Interviewer: The target is a putative centrin from Euglenozoa, with this sequence: MAALTDEQIREAFNLFDADGSGAIDAEEMALAMKGLGFGDLPRDEVERTVRSMNTNANGLIEYGEFERMVKSRMAQKDSPEEVLKAFQLFDLDKKGKISFANLKEVAKLLGENPGDDVLQEMIAEADEDGDGEVSFEEFKSVMMQMRGK

The starting binder is a nanobody: QVQLVESGGGLVQPGGSLRLSCVASGFTFNLWFRPTSGWFRQAPGKEREGLSRINLGRSGATSYSDSVKGRFTISRDNAKNTVYLQMNSLKPEDTAVYYCARFETPPGTSVEYEYWGQGTQVTVSS

Backbone model:
Amino acid sequence: MAALTDEQIREAFNLFDADGSGAIDAEEMALAMKGLGFGDLPRDEVERTVRSMNTNANGLIEYGEFERMVKSRMAQKDSPEEVLKAFQLFDLDKKGKISFANLKEVAKLLGENPGDDVLQEMIAEADEDGDGEVSFEEFKSVMMQMRGK
Amino acid sequence: QVQLVESGGGLVQPGGSLRLSCVASGFTFNLWFRPTSGWFRQAPGKEREGLSRINLGRSGATSYSDSVKGRFTISRDNAKNTVYLQMNSLKPEDTAVYYCARFETPPGTSVEYEYWGQGTQVTVSS
């Protein structure tokens, strides 16, 4: 899915700006984001998000700040297609798993020369079922760990 | 916990120089992602502007925006997890809050996970 358009962002904001003032509160912001596909946000995440935003004198979020926050969040959102593309780059044999040999070859292609012990540790940290290779589901978990930082 | 901390900002006269530092912590080597770092700035009333970017892997490749090319130099010291911006021939229009950022990108994709510092003020005034 391509990035959200400016029109979609404006429409989501306008749905909750019922009085046309150009500003919405934190709960309305959370609902507008849900309408844009970000899902239900936990209360503490909503509070952190609003704290990071510039609000007007009444503590409300104006459209420009809403737009900027949405675009920032879009830049950090994984898409299933991009995660699969990354996995497939490492799965050189197209067998659905990343082997040590695959990882060593990718390191060479990227101009890196980590030691074998570094590569084996990367696999061991990702390898939840202990088969010595990294499945797509295990790779997705690696991607999720980066988002959690 | 990952963290980026900028330092080295301050007040300087036109034509002067400053060197900004960005110390990263909590990042470890990870072949799953290609790391880059960059410097950005935001002046009052303007959008955030990208200034320079450096590859943190072995290549060390750099790039610069036209507005700072020839005056600013990005560099790194991977042993100290630090990225620098040497700013020379400073002008009043360089006045801004300067941010360092780090980007982690799975190879072969357009996905970027981004991490930002808090910013450091640079003021160029006579």

How does it sit on the target?

Designer: The prediction finds no reliable placement for it. Every structure and outcome here is computed, not measured. Residues are numbered sequentially along each chain, not by an antibody scheme, and each trial is compared with the parent, the best design so far.

Interviewer: Is phenylalanine in place of Trp32, in the binder's CDR1, likely to harm binding?

Designer: No, it is likely to help greatly. The binder now settles, with Phe32 among the target's Phe90, Ile98, Leu103, Met122 and Phe139. This hydrophobic pocket apparently suits a single ring better than tryptophan's larger indole. The variant becomes the parent.

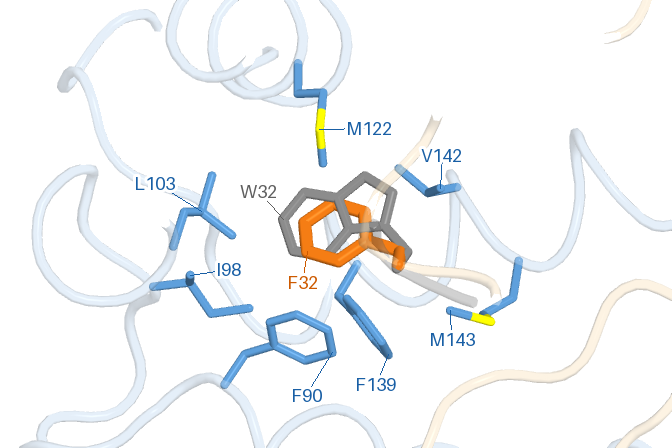
Phenylalanine (orange) in place of Trp32 (gray), with target residues in blue, including Phe90, Leu103 and Phe139. In every panel, a dashed line is a polar contact in that particular model; the discussion ignores those that don't recur across predictions.

Interviewer: With isoleucine in place of Val111, in CDR3, which way does binding move?

Designer: Upward, by prediction. Valine rests against only the target's Glu82, whereas isoleucine also reaches Asp78, Val83 and Met143, so the extra carbon probably fills spare room. The binder's Ser110 also gains a hydrogen bond to Glu82. This replacement is kept.

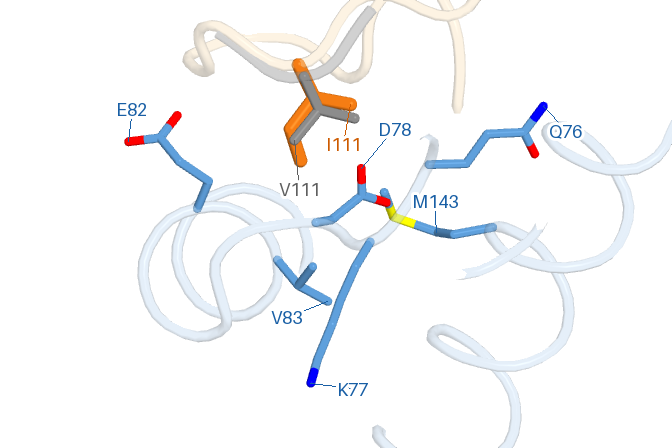
Isoleucine in place of Val111, with target Asp78, Glu82, Val83 and Met143.

Interviewer: Does tyrosine in place of Leu31, in CDR1, leave affinity intact?

Designer: No, predicted affinity drops sharply. Leucine nestles among the target's Phe90, Leu103, Ala107, Leu110, Glu112 and Met122. In a shifted pose, tyrosine meets only Glu112 and Pro114. Its hydrogen bond to Glu112 seems poor compensation for the lost hydrophobic burial, and leucine stays.

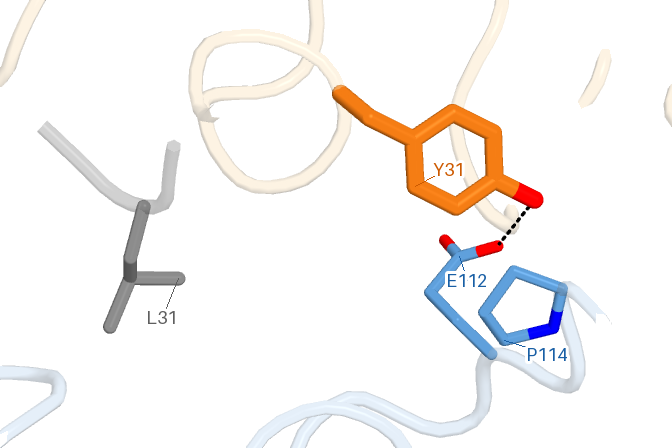
Tyrosine in place of Leu31, with the parent overlaid on the new pose, near target Glu112 and Pro114.

Interviewer: How would you summarise tryptophan in place of Gly26, in CDR1?

Designer: Reduced predicted binding. Glycine grazes the target's Lys149, while tryptophan finds no lasting partner. Binder residues Leu31 and Arg58 actually gain contacts, so the contacts don't readily explain the decline. The parent stands.

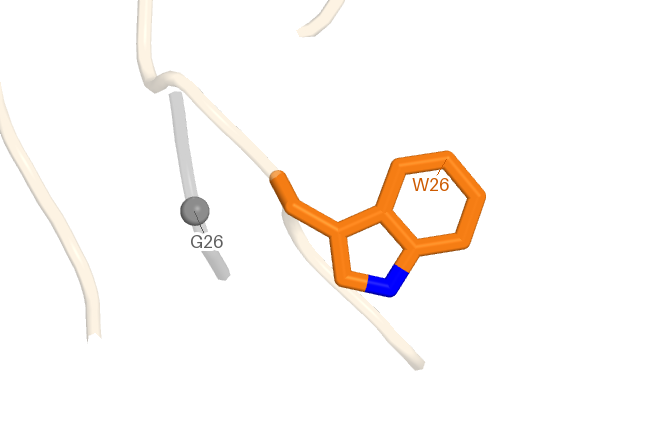
Tryptophan in place of Gly26, with no target residue near enough to draw.

Interviewer: Is tyrosine in place of Pro106, in CDR3, likely to be harmful?

Designer: Yes, likely harmful. Tyrosine keeps proline's contacts with the target's Ala86 and Met143, adds Phe90 and Phe139, and hydrogen-bonds to the Ala86 backbone. Other CDR3 hydrogen bonds appear too. But the binder's Leu31, Phe33 and Pro107 lose touch with target Leu110, Val142 and Phe90, respectively. The ring may gain at their expense, and proline is retained.

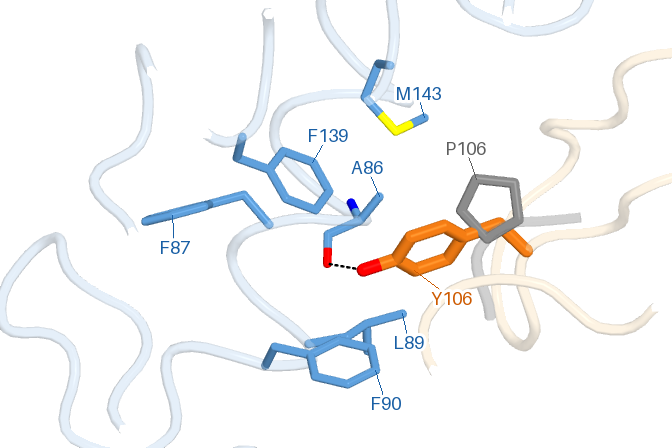
Tyrosine in place of Pro106, with target Ala86, Phe90, Phe139 and Met143.

Interviewer: In which direction does tryptophan in place of Gly108, in CDR3, take binding?

Designer: Steeply downward, in the prediction. Glycine just brushes the target's helical Lys85 and Leu89, and with tryptophan the binder has no dependable pose. The loop may need glycine's small size or backbone freedom here. The parent is unchanged.

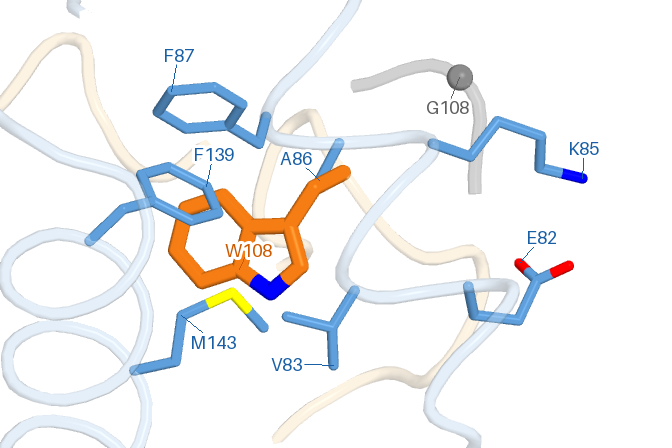
Tryptophan in place of Gly108, laid onto the parent's pose, with target Lys85, Ala86 and Phe87.

Interviewer: Does affinity survive histidine in place of Arg58, in CDR2?

Designer: Yes, predicted affinity is about the same. Arginine lies against the target's loop residues Gly111 and Glu112. Histidine keeps the Gly111 contact and forms a backbone hydrogen bond to Glu112, apparently an even trade. It is not carried forward.

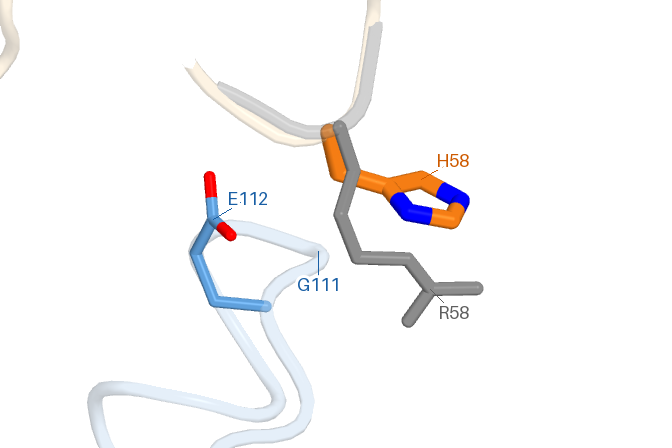
Histidine in place of Arg58, with the parent overlaid on the new pose, near target Gly111 and Glu112.

Interviewer: What is the consequence of histidine in place of Thr109, in CDR3?

Designer: Greatly reduced binding is predicted. Threonine fits against the target's Glu82, Lys85 and Ala86, but the variant cannot be placed with confidence. A ring may be too large so close to that helix. Threonine stays.

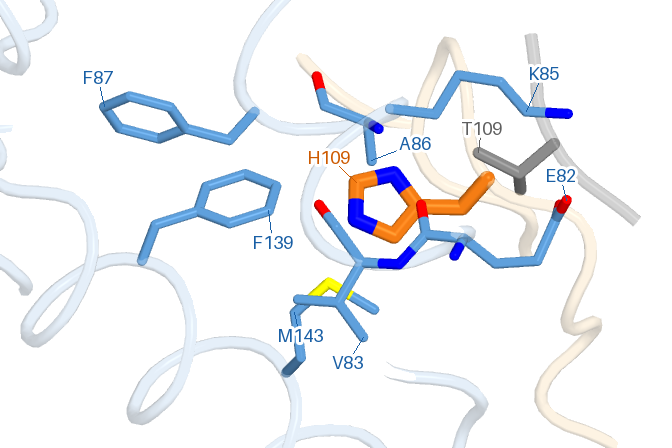
Histidine in place of Thr109, laid onto the parent's pose, with target Glu82, Lys85 and Ala86.

Interviewer: Is isoleucine in place of Phe33, in CDR1, likely to hurt?

Designer: Yes, likely very harmful. Phenylalanine spans the target's Val142, Met143 and Met146, while isoleucine reaches only Met146. The pose shifts: the binder's Ile111 loses Met143, and its Tyr113 gives up target Asp78 while bonding to the Met143 backbone. The broad ring probably helps seat both loops, and it is retained.

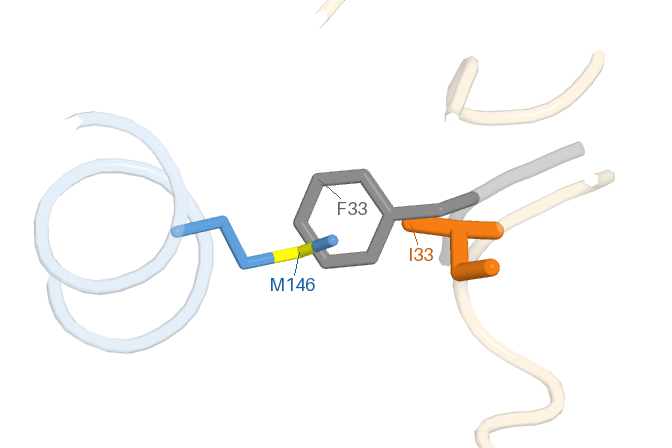
Isoleucine in place of Phe33, with the parent overlaid on the new pose, near target Met146.

Interviewer: Take tyrosine in place of Phe29, in CDR1, with serine in place of Ala61, in CDR2. Which way does binding go?

Designer: No clear change is predicted. Tyrosine keeps phenylalanine's contacts with the target's Pro114 and Val118, adding Met122 and a hydrogen bond to Glu112. Neither residue at binder position 61 steadily engages the target. Elsewhere, the binder's Leu31 trades target Leu110 and Glu112 for Val106, and its Thr109 loses Lys85. Gains and losses may cancel, and neither replacement is kept.

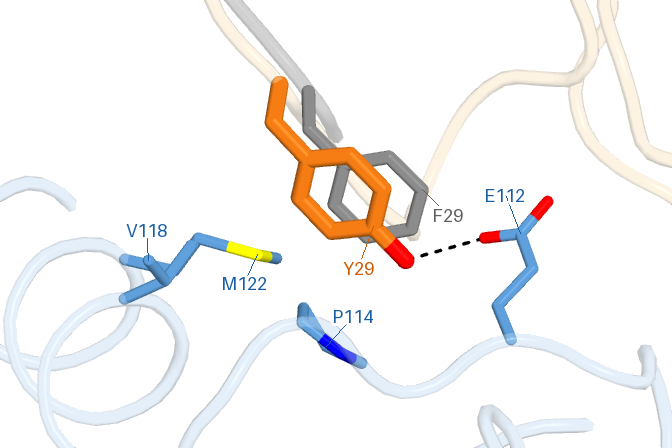
Tyrosine in place of Phe29, with the parent overlaid on the new pose, near target Glu112, Pro114, Val118 and Met122.

Interviewer: Is affinity intact with valine in place of Leu31 and, in CDR3, tryptophan in place of Glu104?

Designer: No, predicted affinity falls a long way. In the parent, Leu31 fills its hydrophobic site and Glu104 leans on the target's Met146. The variant has no convincing pose and is set aside. Valine may be too short or tryptophan too bulky, but this trial cannot separate them.

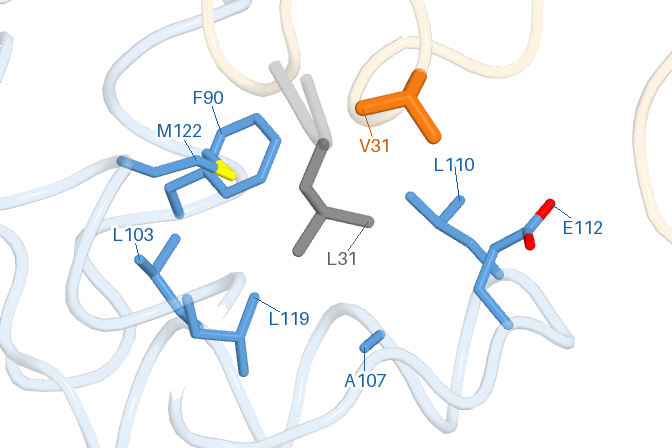
Valine in place of Leu31, laid onto the parent's pose, with target Phe90, Leu103, Ala107 and Met122.

Interviewer: How would you sum up phenylalanine in place of Leu31, alone?

Designer: Much weaker predicted binding. Leucine's fit around the target's Leu103 and Ala107 gives way to an uncertain placement. Since tyrosine also fares badly, the trouble is probably the ring's size and shape more than a hydroxyl. Leucine remains.

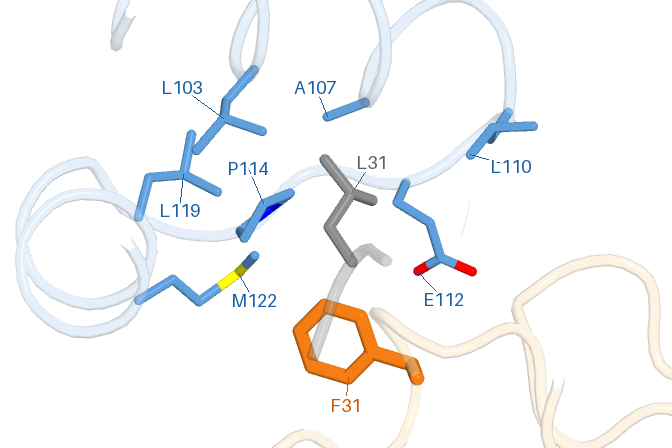
Phenylalanine in place of Leu31, laid onto the parent's pose, with target Leu103, Ala107, Leu110 and Met122.

Interviewer: Is serine in place of Arg58, together with asparagine in place of CDR3's Ser110, likely to be harmful?

Designer: No, likely beneficial. Where arginine only rests on the target's loop, Ser58 hydrogen-bonds to Glu112 through both backbone and side chain. Asn110 keeps the backbone bond to target Glu82 but loses serine's side-chain bond. The binder's Arg34 also gains a bond to the backbone of target Leu110. A short hydroxyl plausibly suits Glu112, though neither replacement can be credited alone. Both enter the parent.

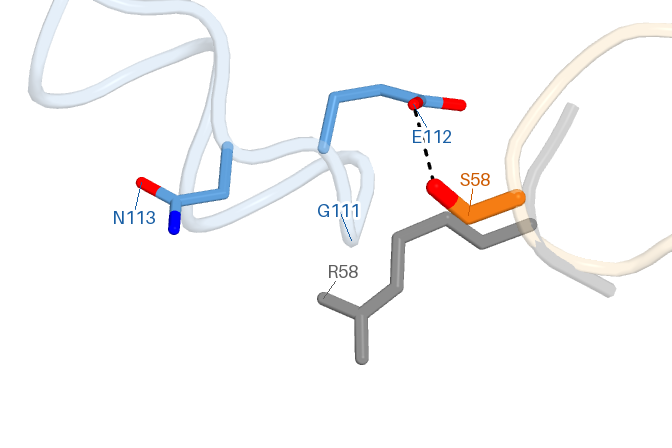
Serine in place of Arg58, with target Gly111, Glu112 and Asn113.

Interviewer: Which direction does binding take with lysine in place of the binder's Ile111?

Designer: Sharply downward, as modelled. Lysine forms a salt bridge with the target's Asp78 and a hydrogen bond to its Ala75 backbone, but abandons isoleucine's contacts with Glu82, Val83 and Met143. The binder's Arg34 also loses its bond to target Leu110. Despite the nearby acids, nonpolar packing seems to matter more than pairing charges. Isoleucine stays.

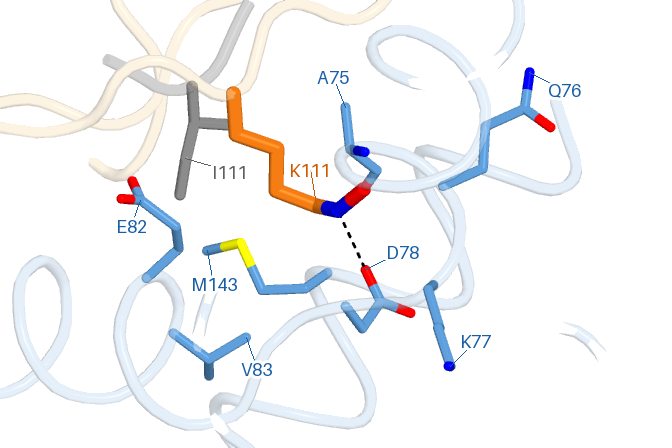
Lysine in place of Ile111, with target Ala75, Asp78, Val83 and Met143.

Interviewer: Do lysine in place of Gly26 and tyrosine in place of Gly108 together preserve affinity?

Designer: No, a large drop is predicted. In this parent, Gly26 makes a backbone hydrogen bond to the target's Lys149, and Gly108 skims its Lys85 and Leu89. The variant finds no settled position and is dropped. Either replacement could be responsible, since each site has already done poorly with tryptophan.

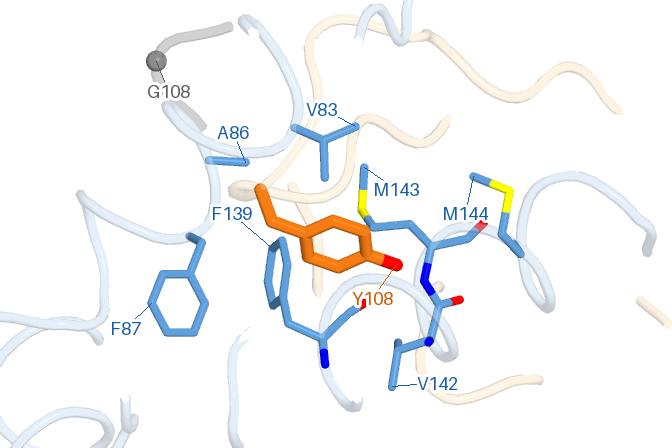
Tyrosine in place of Gly108, laid onto the parent's pose, with target Ala86, Phe87, Phe139 and Met143.

Interviewer: What follows from phenylalanine in place of Thr109?

Designer: Greatly reduced predicted binding. The parent's threonine sits on the target's Lys85 and Ala86, and with phenylalanine no reliable pose emerges. As with histidine, this suggests too little room for a ring. The parent stands.

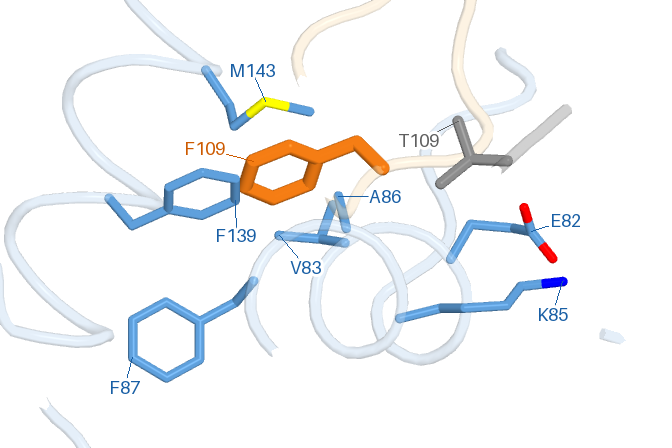
Phenylalanine in place of Thr109, laid onto the parent's pose, with target Glu82, Lys85 and Ala86.

Interviewer: Is harm likely from tryptophan in place of Arg34, in CDR1, with valine in place of Pro107, in CDR3?

Designer: Yes, considerable harm is likely. Arginine holds the target's Leu110 and forms a salt bridge with Glu112, whereas tryptophan makes no consistent contact. Proline lies against target Leu89, Phe90 and Leu110, whereas valine meets only Ala86. The pose shifts, and the binder's Phe33 loses target Met146. New contacts elsewhere apparently don't compensate. The blame cannot be divided, and neither replacement is kept.

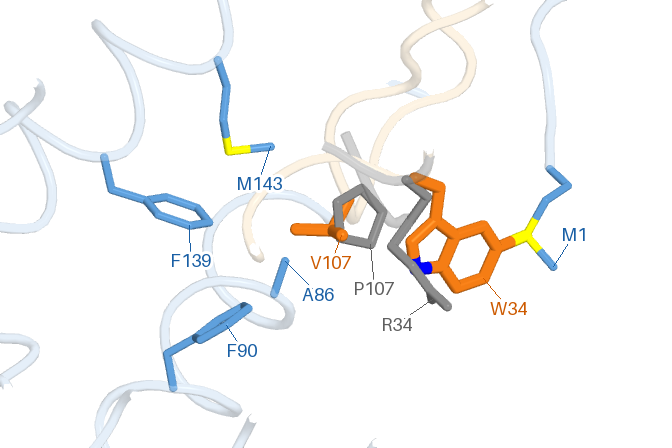
Valine in place of Pro107 and tryptophan in place of Arg34, with the parent overlaid on the new pose, near target Ala86, Phe90 and Phe139.

Interviewer: With aspartate in place of Phe29, which way does binding move?

Designer: Downward, by prediction. Phenylalanine covers the target's Pro114 and Val118, while aspartate only grazes Met122. Tyrosine preserves those contacts in its paired trial, so this nonpolar patch probably prefers a ring to a short, charged side chain. Phenylalanine stays.

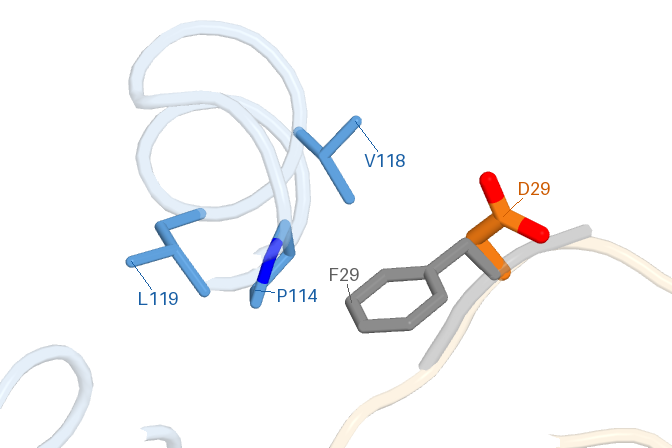
Aspartate in place of Phe29, with target Pro114, Val118 and Leu119.

Interviewer: Which design ranks best overall?

Designer: The one with phenylalanine in place of Trp32, serine in place of Arg58, asparagine in place of Ser110 and isoleucine in place of Val111. Its predicted binding is far better than the start's, and its interface is modelled with confidence. Its sequence is: QVQLVESGGGLVQPGGSLRLSCVASGFTFNLFFRPTSGWFRQAPGKEREGLSRINLGSSGATSYSDSVKGRFTISRDNAKNTVYLQMNSLKPEDTAVYYCARFETPPGTNIEYEYWGQGTQVTVSS

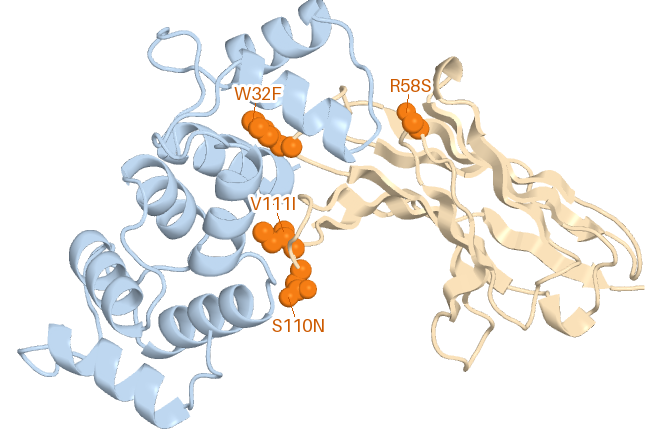
The whole final complex, with the target pale blue, the binder pale orange and the side chains that differ from the start as orange spheres.

Interviewer: So what does this target want from a binder?

Designer: The predictions favor a hydrophobic CDR1 with closely matched shapes: leucine at 31, phenylalanine at 32 in the pocket around target Phe90 and Phe139, and phenylalanine at 33 across the helix bearing Met143 and Met146. An aromatic ring at 29 covers target Pro114 and Val118.

In CDR3, they favor compact residues from 106 to 109, namely two prolines, glycine and threonine, and then isoleucine at 111 against target Val83 and Met143. Polar contacts accompany this core, with the binder's Arg34 and Ser58 both engaging target Glu112, although the support for those two and Pro107 comes from paired replacements. The binder's Tyr113 and Tyr115 also contact the target's C-terminal end, but no trial varies them.

The predictions argue against rings at binder positions 31 and 109, tryptophan at 32, bulk at 26, 106 and 108, isoleucine at 33, and charge at 29 or 111. A new hydrogen bond or salt bridge is generally not expected to repay the loss of well-fitted hydrophobic packing.